Sequence variants of a minibinder against ribosomal protein bL17

The target was the bacterial large ribosomal subunit protein bL17.

Target sequence: MKHQKNFKRLNMAGPLRMAVLRNQVISLIMNGSLTTTKARAKEARRFAERLVTLARGGNEMTLRRRAKALLPYKEEALVKLFKEIAPRYIERPGGYTRVLLLGRRMSDTAEMARIEWV

Starting binder sequence: MTELERVTATLDELTIIMFHTVEAFPEDQGNMGLKEALESYIRTYDEFAKREDELEEEEARAANQ

The predicted pose of the binder on its target:
Amino acid sequence: MKHQKNFKRLNMAGPLRMAVLRNQVISLIMNGSLTTTKARAKEARRFAERLVTLARGGNEMTLRRRAKALLPYKEEALVKLFKEIAPRYIERPGGYTRVLLLGRRMSDTAEMARIEWV
Amino acid sequence: MTELERVTATLDELTIIMFHTVEAFPEDQGNMGLKEALESYIRTYDEFAKREDELEEEEARAANQ
């Protein structure tokens, strides 16, 4: 039985947490949707929507560098973000994703959600 | 500005700070100051995210009146 509780507020694995988030956003970009906990989905939504807002500003060097810093290991995702996803939302003021609540998972009662592009 | 609006804006700012902090980790080697700062931002993010969920549930309940 693994222990899931961690009551120490310090010493969280911050770089690992951010790597997981980055991979989740890559999955959203590549696959069009992602199922995870509600908290993770909202986190991924903020990150993904920031990337879309950045990418829809145009494919210039400064914007490409900023986006690559956030997605450094998956050039294919960067290309899809700039060439396919961001152009869909040029006229939209925001809200490029939706989070659909799927109910609670039995194992830990975590509220589950799916995030997808609007 | 409502509490929900303030909390949401704080989460948006923390997201930016967390990614800029990660960008400052150019390689595998640990920088304890940056790691500690990132982990502190993440804890703060989680506290505000929990508060956001509570406020959204309150608003959803009020809208169902």
């Amino acid at each position: 039985m693994k222990h899931q509780k961690n009551f120490k507020r310090l010493n969280m694995a911050g770089p690992l947490r951010m790597a997981v988030l980055r991979n989740q956003v890559i999955s959203l970009i590549m696959n069009g949707s992602l199922t995870t906990t509600k908290a993770r989905a909202k986190e991924a939504r903020r990150f993904a929507e920031r990337l879309v807002t950045l990418a829809r500003g145009g494919n210039e060097m400064t914007l490409r560098r900023r986006a690559k810093a956030l997605l450094p290991y998956k050039e294919e995702a960067l290309v899809k973000l700039f060439k396919e996803i961001a152009p869909r939302y040029i006229e939209r003021p925001g809200g490029y994703t939706r989070v659909l609540l799927l109910g609670r998972r039995m194992s830990d009662t975590a509220e589950m959600a799916r995030i997808e592009w609007v | 500005m409502t509490e929900l609006e303030r909390v949401t804006a704080t989460l948006d700012e923390l997201t930016i700070i967390m990614f800029h902090t990660v960008e400052a980790f150019p390689e595998d080697q640990g920088n304890m100051g940056l790691k500690e700062a990132l982990e502190s931002y993440i804890r703060t993010y989680d506290e505000f995210a929990k508060r956001e969920d509570e406020l959204e549930e309150e608003e959803a309940r009020a809208a169902n009146q």

All structures and binding outcomes described here were predicted computationally, and none was measured.

Candidate 1 carried L11D, replacing a leucine in the binder's first helix that packed against target Arg46. With this mutation, the binder's predicted hold loosened greatly, and no reliable pose emerged. Aspartate could in principle pair with arginine, so the result suggested that nonpolar contact mattered more here than charge.

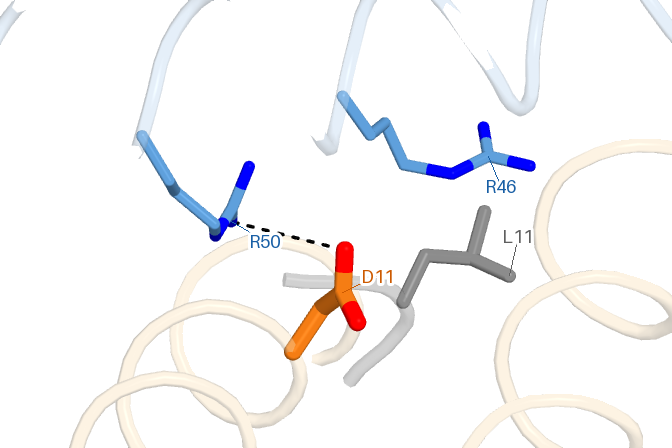
L11D beside target Arg46 and Arg50, with the old side chain gray, the new one orange and target residues blue. Dashes in these pictures mark polar contacts in a single prediction; only those that persist from model to model count as bonds in the text.

Candidate 2 combined L11Q, again at the contact with target Arg46, and D46Q, at a second-helix salt bridge to target Arg17. The pair seemed to hurt predicted binding badly. The binder could not be placed with confidence, perhaps because both nonpolar packing and a charge pair had been given up.

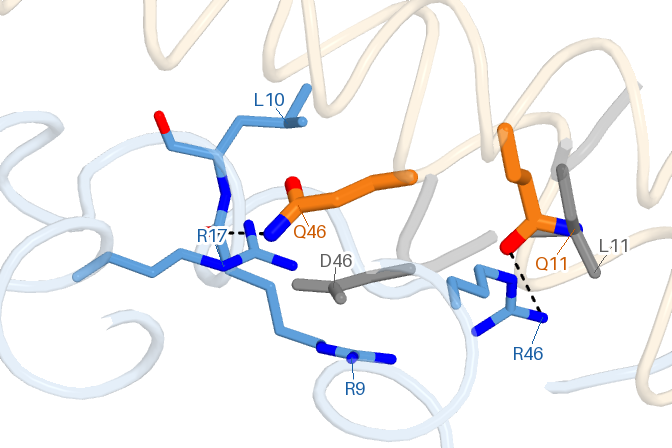
L11Q and D46Q with target Arg9, Leu10, Arg17 and Arg46.

Candidate 3 carried D12I, F19R, E39D and D53P. Binder Asp12 had paired with target Arg46, and Asp53 with target Lys38 and Lys42. Binder Phe19 had rested on target Phe47 and Leu70, while Glu39 hydrogen-bonded to the target backbone at Met12 and Gly14. When all four were introduced, binding was predicted to weaken sharply. No dependable pose remained, and plausible causes included a charge on a hydrophobic patch and a proline within a helix.

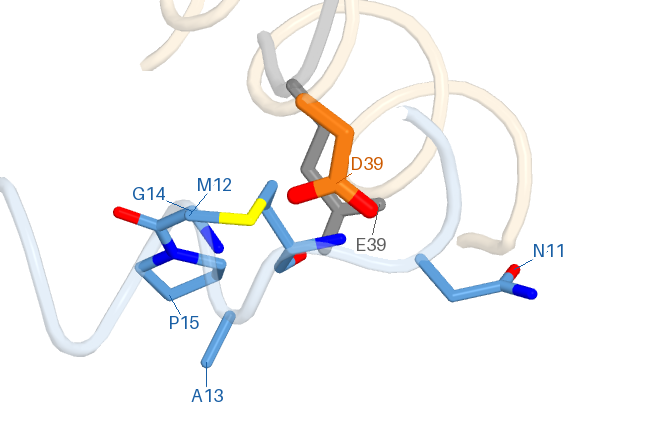
E39D laid onto the parent's pose, beside target Asn11 through Pro15.

Candidate 4 carried L11F, I42M, D53N and E56L. Binder Leu11 had touched target Arg46, Ile42 had lain against target Gly14, Arg17 and Met18, and both acids had paired with target Lys42. With these mutations, the modelled hold became far looser. The complex was too uncertain to interpret, although removing two acids near that lysine may have contributed.

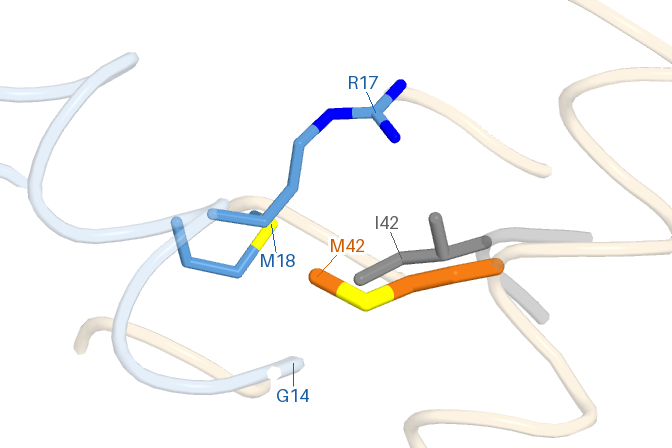
I42M laid onto the parent's pose, with target Gly14, Arg17 and Met18.

Candidate 5, L11W, put tryptophan in place of the leucine against target Arg46. It seemed to hurt predicted binding, though less than aspartate had. No trustworthy pose resulted, and hydrophobic character alone was apparently insufficient at this position.

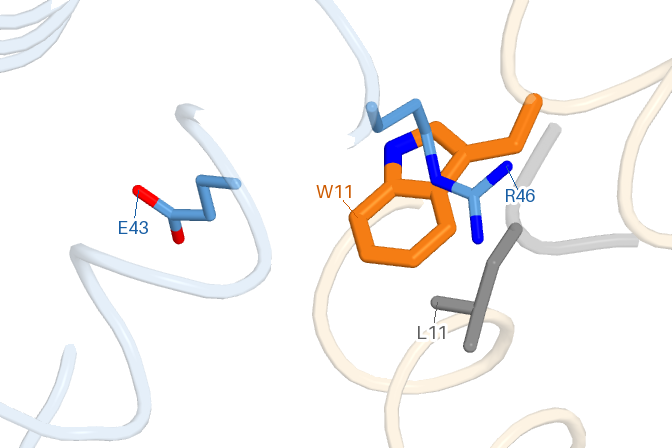
L11W with target Glu43 and Arg46.

Candidate 6, F19L, altered the first-helix residue lying on target Phe47 and Leu70. When it was introduced, binding was predicted to improve, and this candidate became the parent sequence. Binder Leu19 kept both contacts and added target Met18, although binder Asp53 lost its bridge to target Lys38. The smaller, branched side chain probably fitted this hydrophobic patch better than a flat ring.

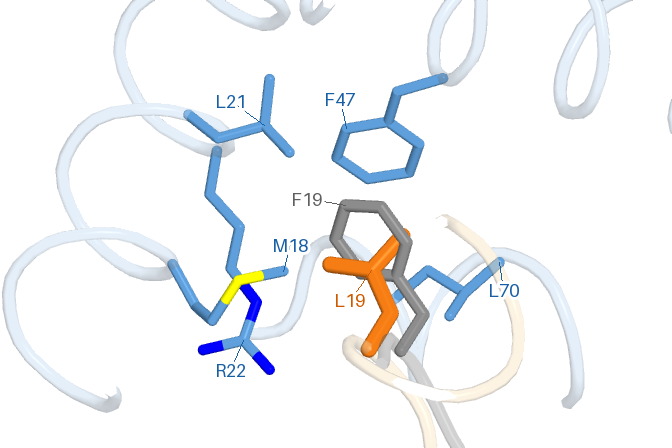
F19L with target Met18, Phe47 and Leu70.

Candidate 7 paired L11F, beside target Arg46, with E52Y, which removed a second-helix acid bridging target Lys42 and Arg46. With both, the predicted hold loosened greatly, leaving no credible pose. Aromatic bulk at either position, or the lost charge, could have been responsible.

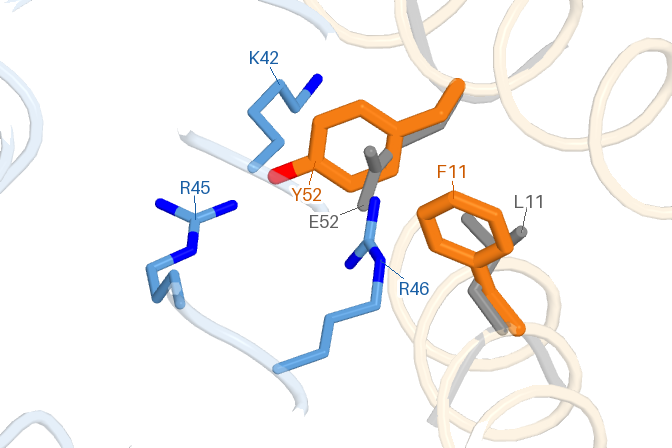
L11F and E52Y laid onto the parent's pose, with target Lys42, Arg45 and Arg46.

Candidate 8 carried E23D and E39H. Binder Glu23 had touched target Ala69, and Glu39 had hydrogen-bonded to the backbone of target Gly14. The pair seemed to help predicted binding, and both entered the parent sequence. Binder Asp23 formed a salt bridge with target Arg22, His39 met target loop residue Leu10, and binder Leu19 exchanged target Leu70 for Arg22. The shorter acid may have been better placed for charge pairing, but neither mutation was tested alone.

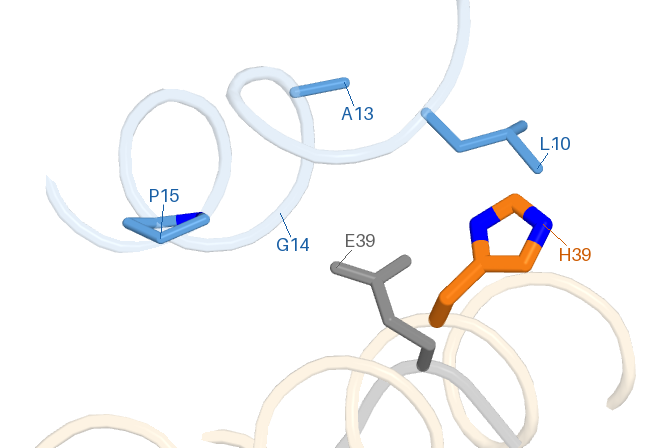
E39H with target Leu10, Ala13, Gly14 and Pro15.

Candidate 9 carried V22L, at a contact with target Pro15 and Met18, and E56Y, at a salt bridge to target Lys42. When these were introduced, computed binding weakened severely. No pose was reliable, so crowding at binder position 22 and loss of the charge pair both remained possible explanations.

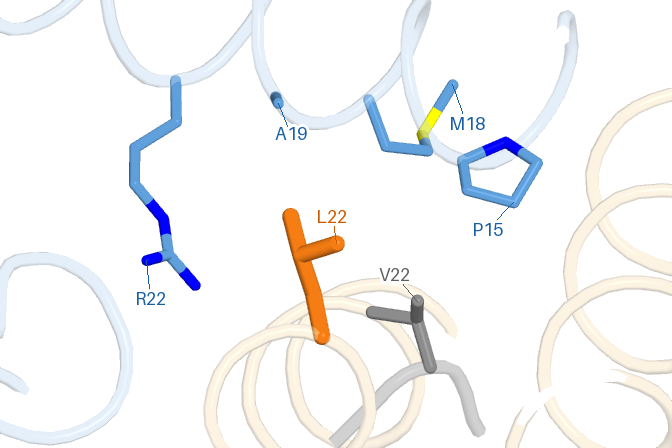
V22L with target Pro15, Met18, Ala19 and Arg22.

Candidate 10, D23P with D53T, replaced acids paired with target Arg22 and Lys42, respectively. With these mutations, the predicted hold loosened. Binder Pro23 made no stable contact and Thr53 only grazed target Lys42. The two lost salt bridges probably outweighed a new hydrogen bond from the binder's Leu19 backbone to target Arg22.

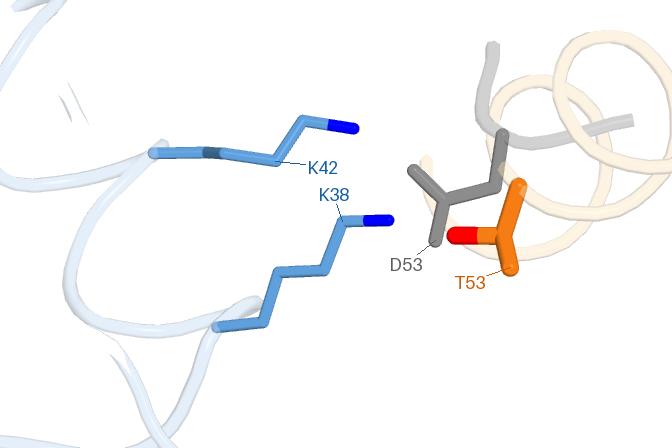
D53T with target Lys38 and Lys42.

Candidate 11 carried L11I, L19M, H20E and F25P. Binder Leu11 had contacted target Arg46, Leu19 had met target Met18, Arg22 and Phe47, His20 had brushed target Leu70, and Phe25 had covered target Pro15. The set seemed to hurt predicted binding greatly. In a shifted pose, binder Met19 kept its predecessor's contacts and added target Leu70, but Ile11 scarcely reached target Arg46, and binder Glu20 and Pro25 had no lasting partners. Poorer packing at positions 11 and 25 was a likely contributor.

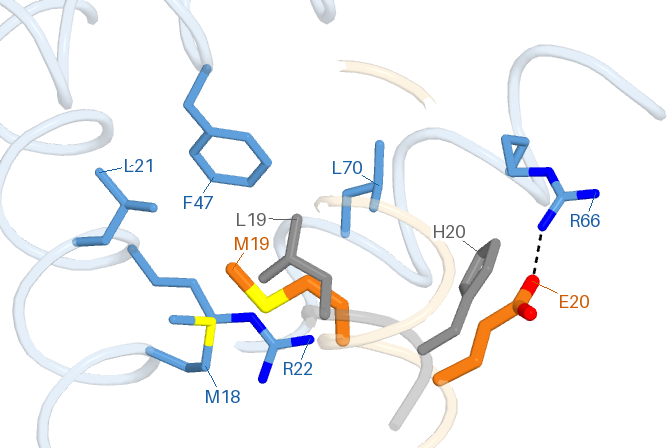
L19M and H20E with target Met18, Arg22, Phe47 and Leu70.

Candidate 12 carried L11W, D12W, L19D and V22I. Binder Leu11 had rested on target Arg46, Asp12 had grazed target Arg46 and Arg50, and binder Leu19 and Val22 had shared the patch around target Met18. When all four were introduced, binding was predicted to weaken drastically, with no convincing pose. Burying an aspartate was probably costly, as fitting two adjacent tryptophans may also have been.

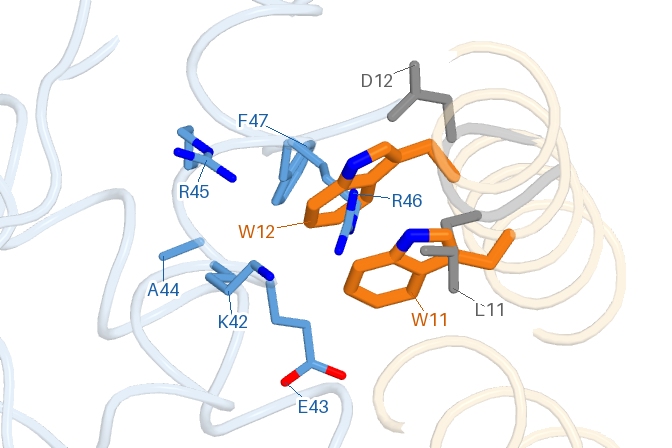
L11W and D12W laid onto the parent's pose, with target Lys42 through Phe47.

Candidate 13 combined D12T, at the light contact with target Arg46 and Arg50, and L38A, where leucine lay on target Gly14 and Pro15. With these, the modelled hold loosened. Binder Thr12 packed against target Arg50, but binder Ala38 lost steady contact and Phe25 left target Pro15. Alanine was probably too short to cover that surface.

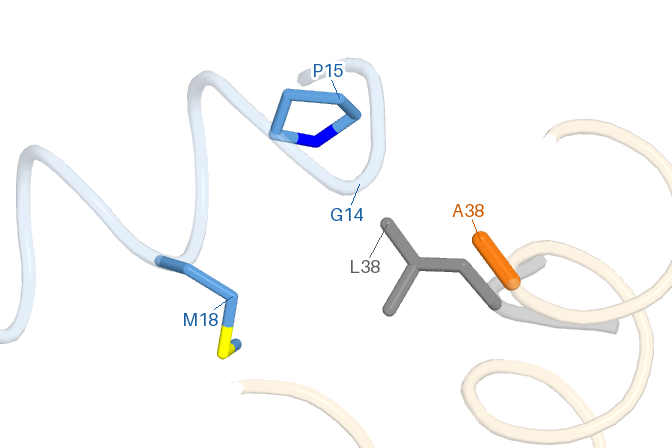
L38A with target Gly14, Pro15 and Met18.

Candidate 14 carried I16L, D23P, Y45E and D46S. Binder Ile16 had touched target Arg50, while binder Asp23 and Asp46 had paired with target Arg22 and Arg17. Binder Tyr45 had rested on target Glu43 and hydrogen-bonded to target Arg46. The set seemed to hurt predicted binding. The pose moved, with binder Leu16 grazing target Arg50, Pro23 meeting target Ala69 and Leu70, and binder Ser46 disengaged. Binder Glu45 bridged target Arg17 and Arg46, but repulsion from target Glu43 and the lost contacts may have offset that gain.

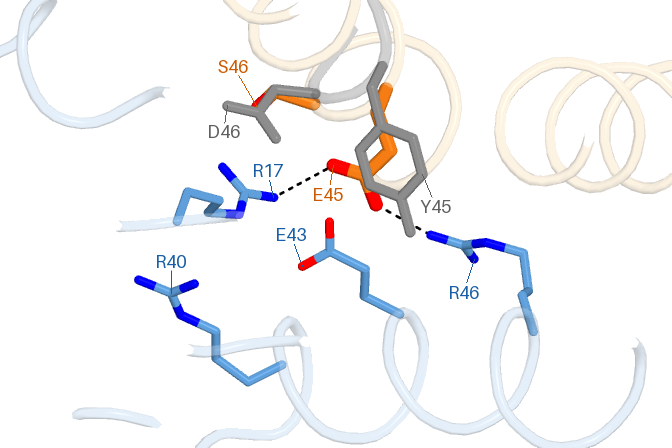
Y45E and D46S with target Arg17, Arg40, Glu43 and Arg46.

Candidate 15, M18Q with V22S, changed two binder residues touching target Met18, the valine also touching target Pro15. When both were introduced, binding was predicted to weaken. Both new residues still met target Met18, but binder Ser22 did not reach target Pro15. Two polar groups may have suited this nonpolar surface poorly.

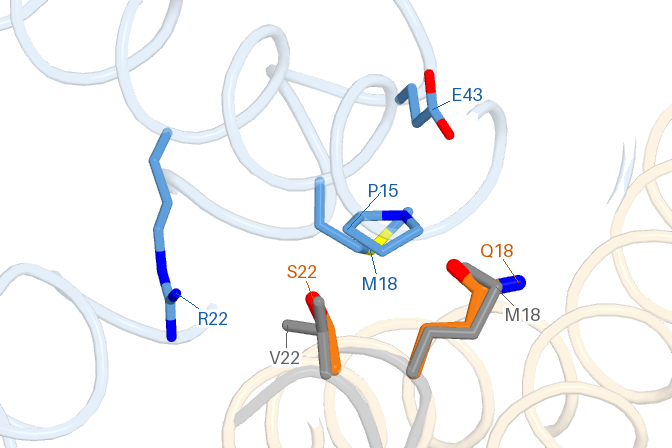
M18Q and V22S with target Pro15, Met18, Arg22 and Glu43.

Candidate 16 combined V22S, again at target Pro15 and Met18, with K35L, at a second-helix lysine that had no stable contact in the parent sequence. With this pair, the predicted hold tightened, and both were carried forward. Binder Leu35 packed against target Asn11 and Pro15. Binder Ser22 kept target Met18 and hydrogen-bonded to target Arg22, which lost its bridge to binder Asp23. Serine's fortunes thus appeared to depend on the accompanying mutation, with leucine perhaps restoring cover over target Pro15.

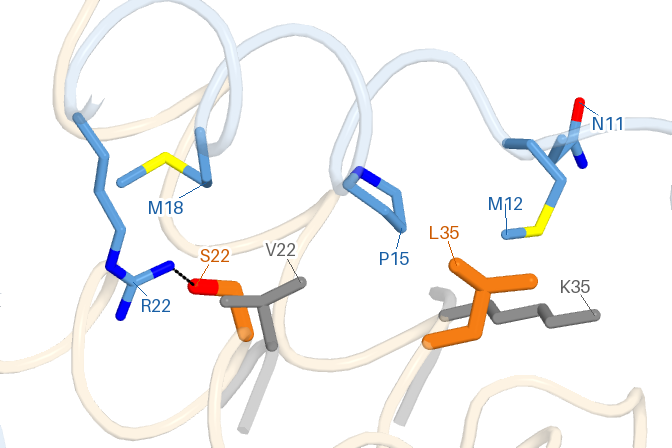
V22S and K35L with target Asn11, Pro15, Met18 and Arg22.

Candidate 17 carried T15L, P26M, E27A and F48L. Of the replaced residues, only Thr15 had a steady partner, target Phe47. The set seemed to help predicted binding and was retained. Binder Leu15 contacted target Leu21, Arg46 and Phe47, binder Met26 reached target Met12 and Pro15, and binder Asp23 regained its bridge to target Arg22. Binder Ala27 and Leu48 made no stable contact. Broader hydrophobic packing was a plausible cause, although removing a helical proline could also have helped.

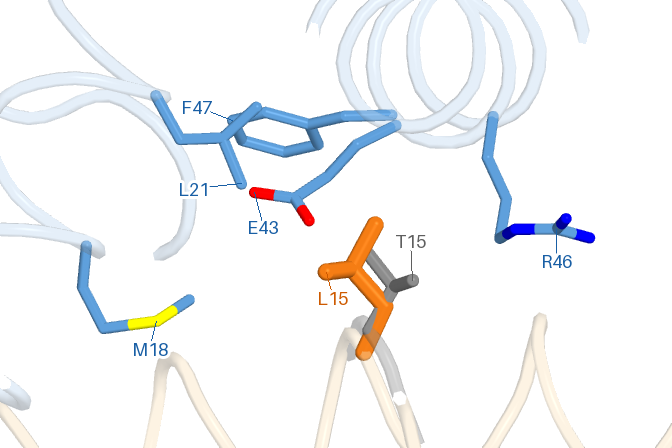
T15L with target Met18, Leu21, Arg46 and Phe47.

Candidate 17 was the best overall and was predicted to bind far better than the starting binder. It had accumulated T15L, F19L, V22S, E23D, P26M, E27A, K35L, E39H and F48L.

Final sequence: MTELERVTATLDELLIIMLHTSDAFMADQGNMGLLEALHSYIRTYDELAKREDELEEEEARAANQ

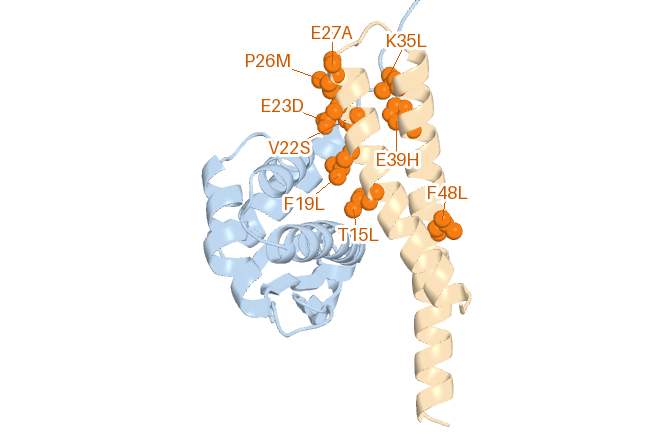
The final complex, with the target pale blue, the binder pale orange and side chains that differ from the start as orange spheres.

Overall, the predictions favored leucines at binder positions 15 and 19, over the patch formed by target Met18, Leu21 and Phe47. They also favored nonpolar cover around target Pro15, supplied by binder Phe25, Met26, Leu35 and Leu38. Binder Met18 and a small residue at position 22 lay against target Met18, while binder His39 hydrogen-bonded to the target backbone at Asn11 and Gly14 in the final model. Target Arg46 was best served by binder Leu11, alongside a hydrogen bond from binder Tyr45.

Around this core, the preferred design placed binder acids opposite basic target residues: Asp12 and Glu52 against Arg46, Asp23 against Arg22, Asp46 against Arg17, and Asp53 and Glu56 against Lys42. The predictions argued most directly against replacing binder Leu11. On the less certain evidence of combined mutations, they also disfavored charge at position 19, larger residues at 22, truncation at 38, new helical prolines and removal of the acids at 46, 52, 53 and 56.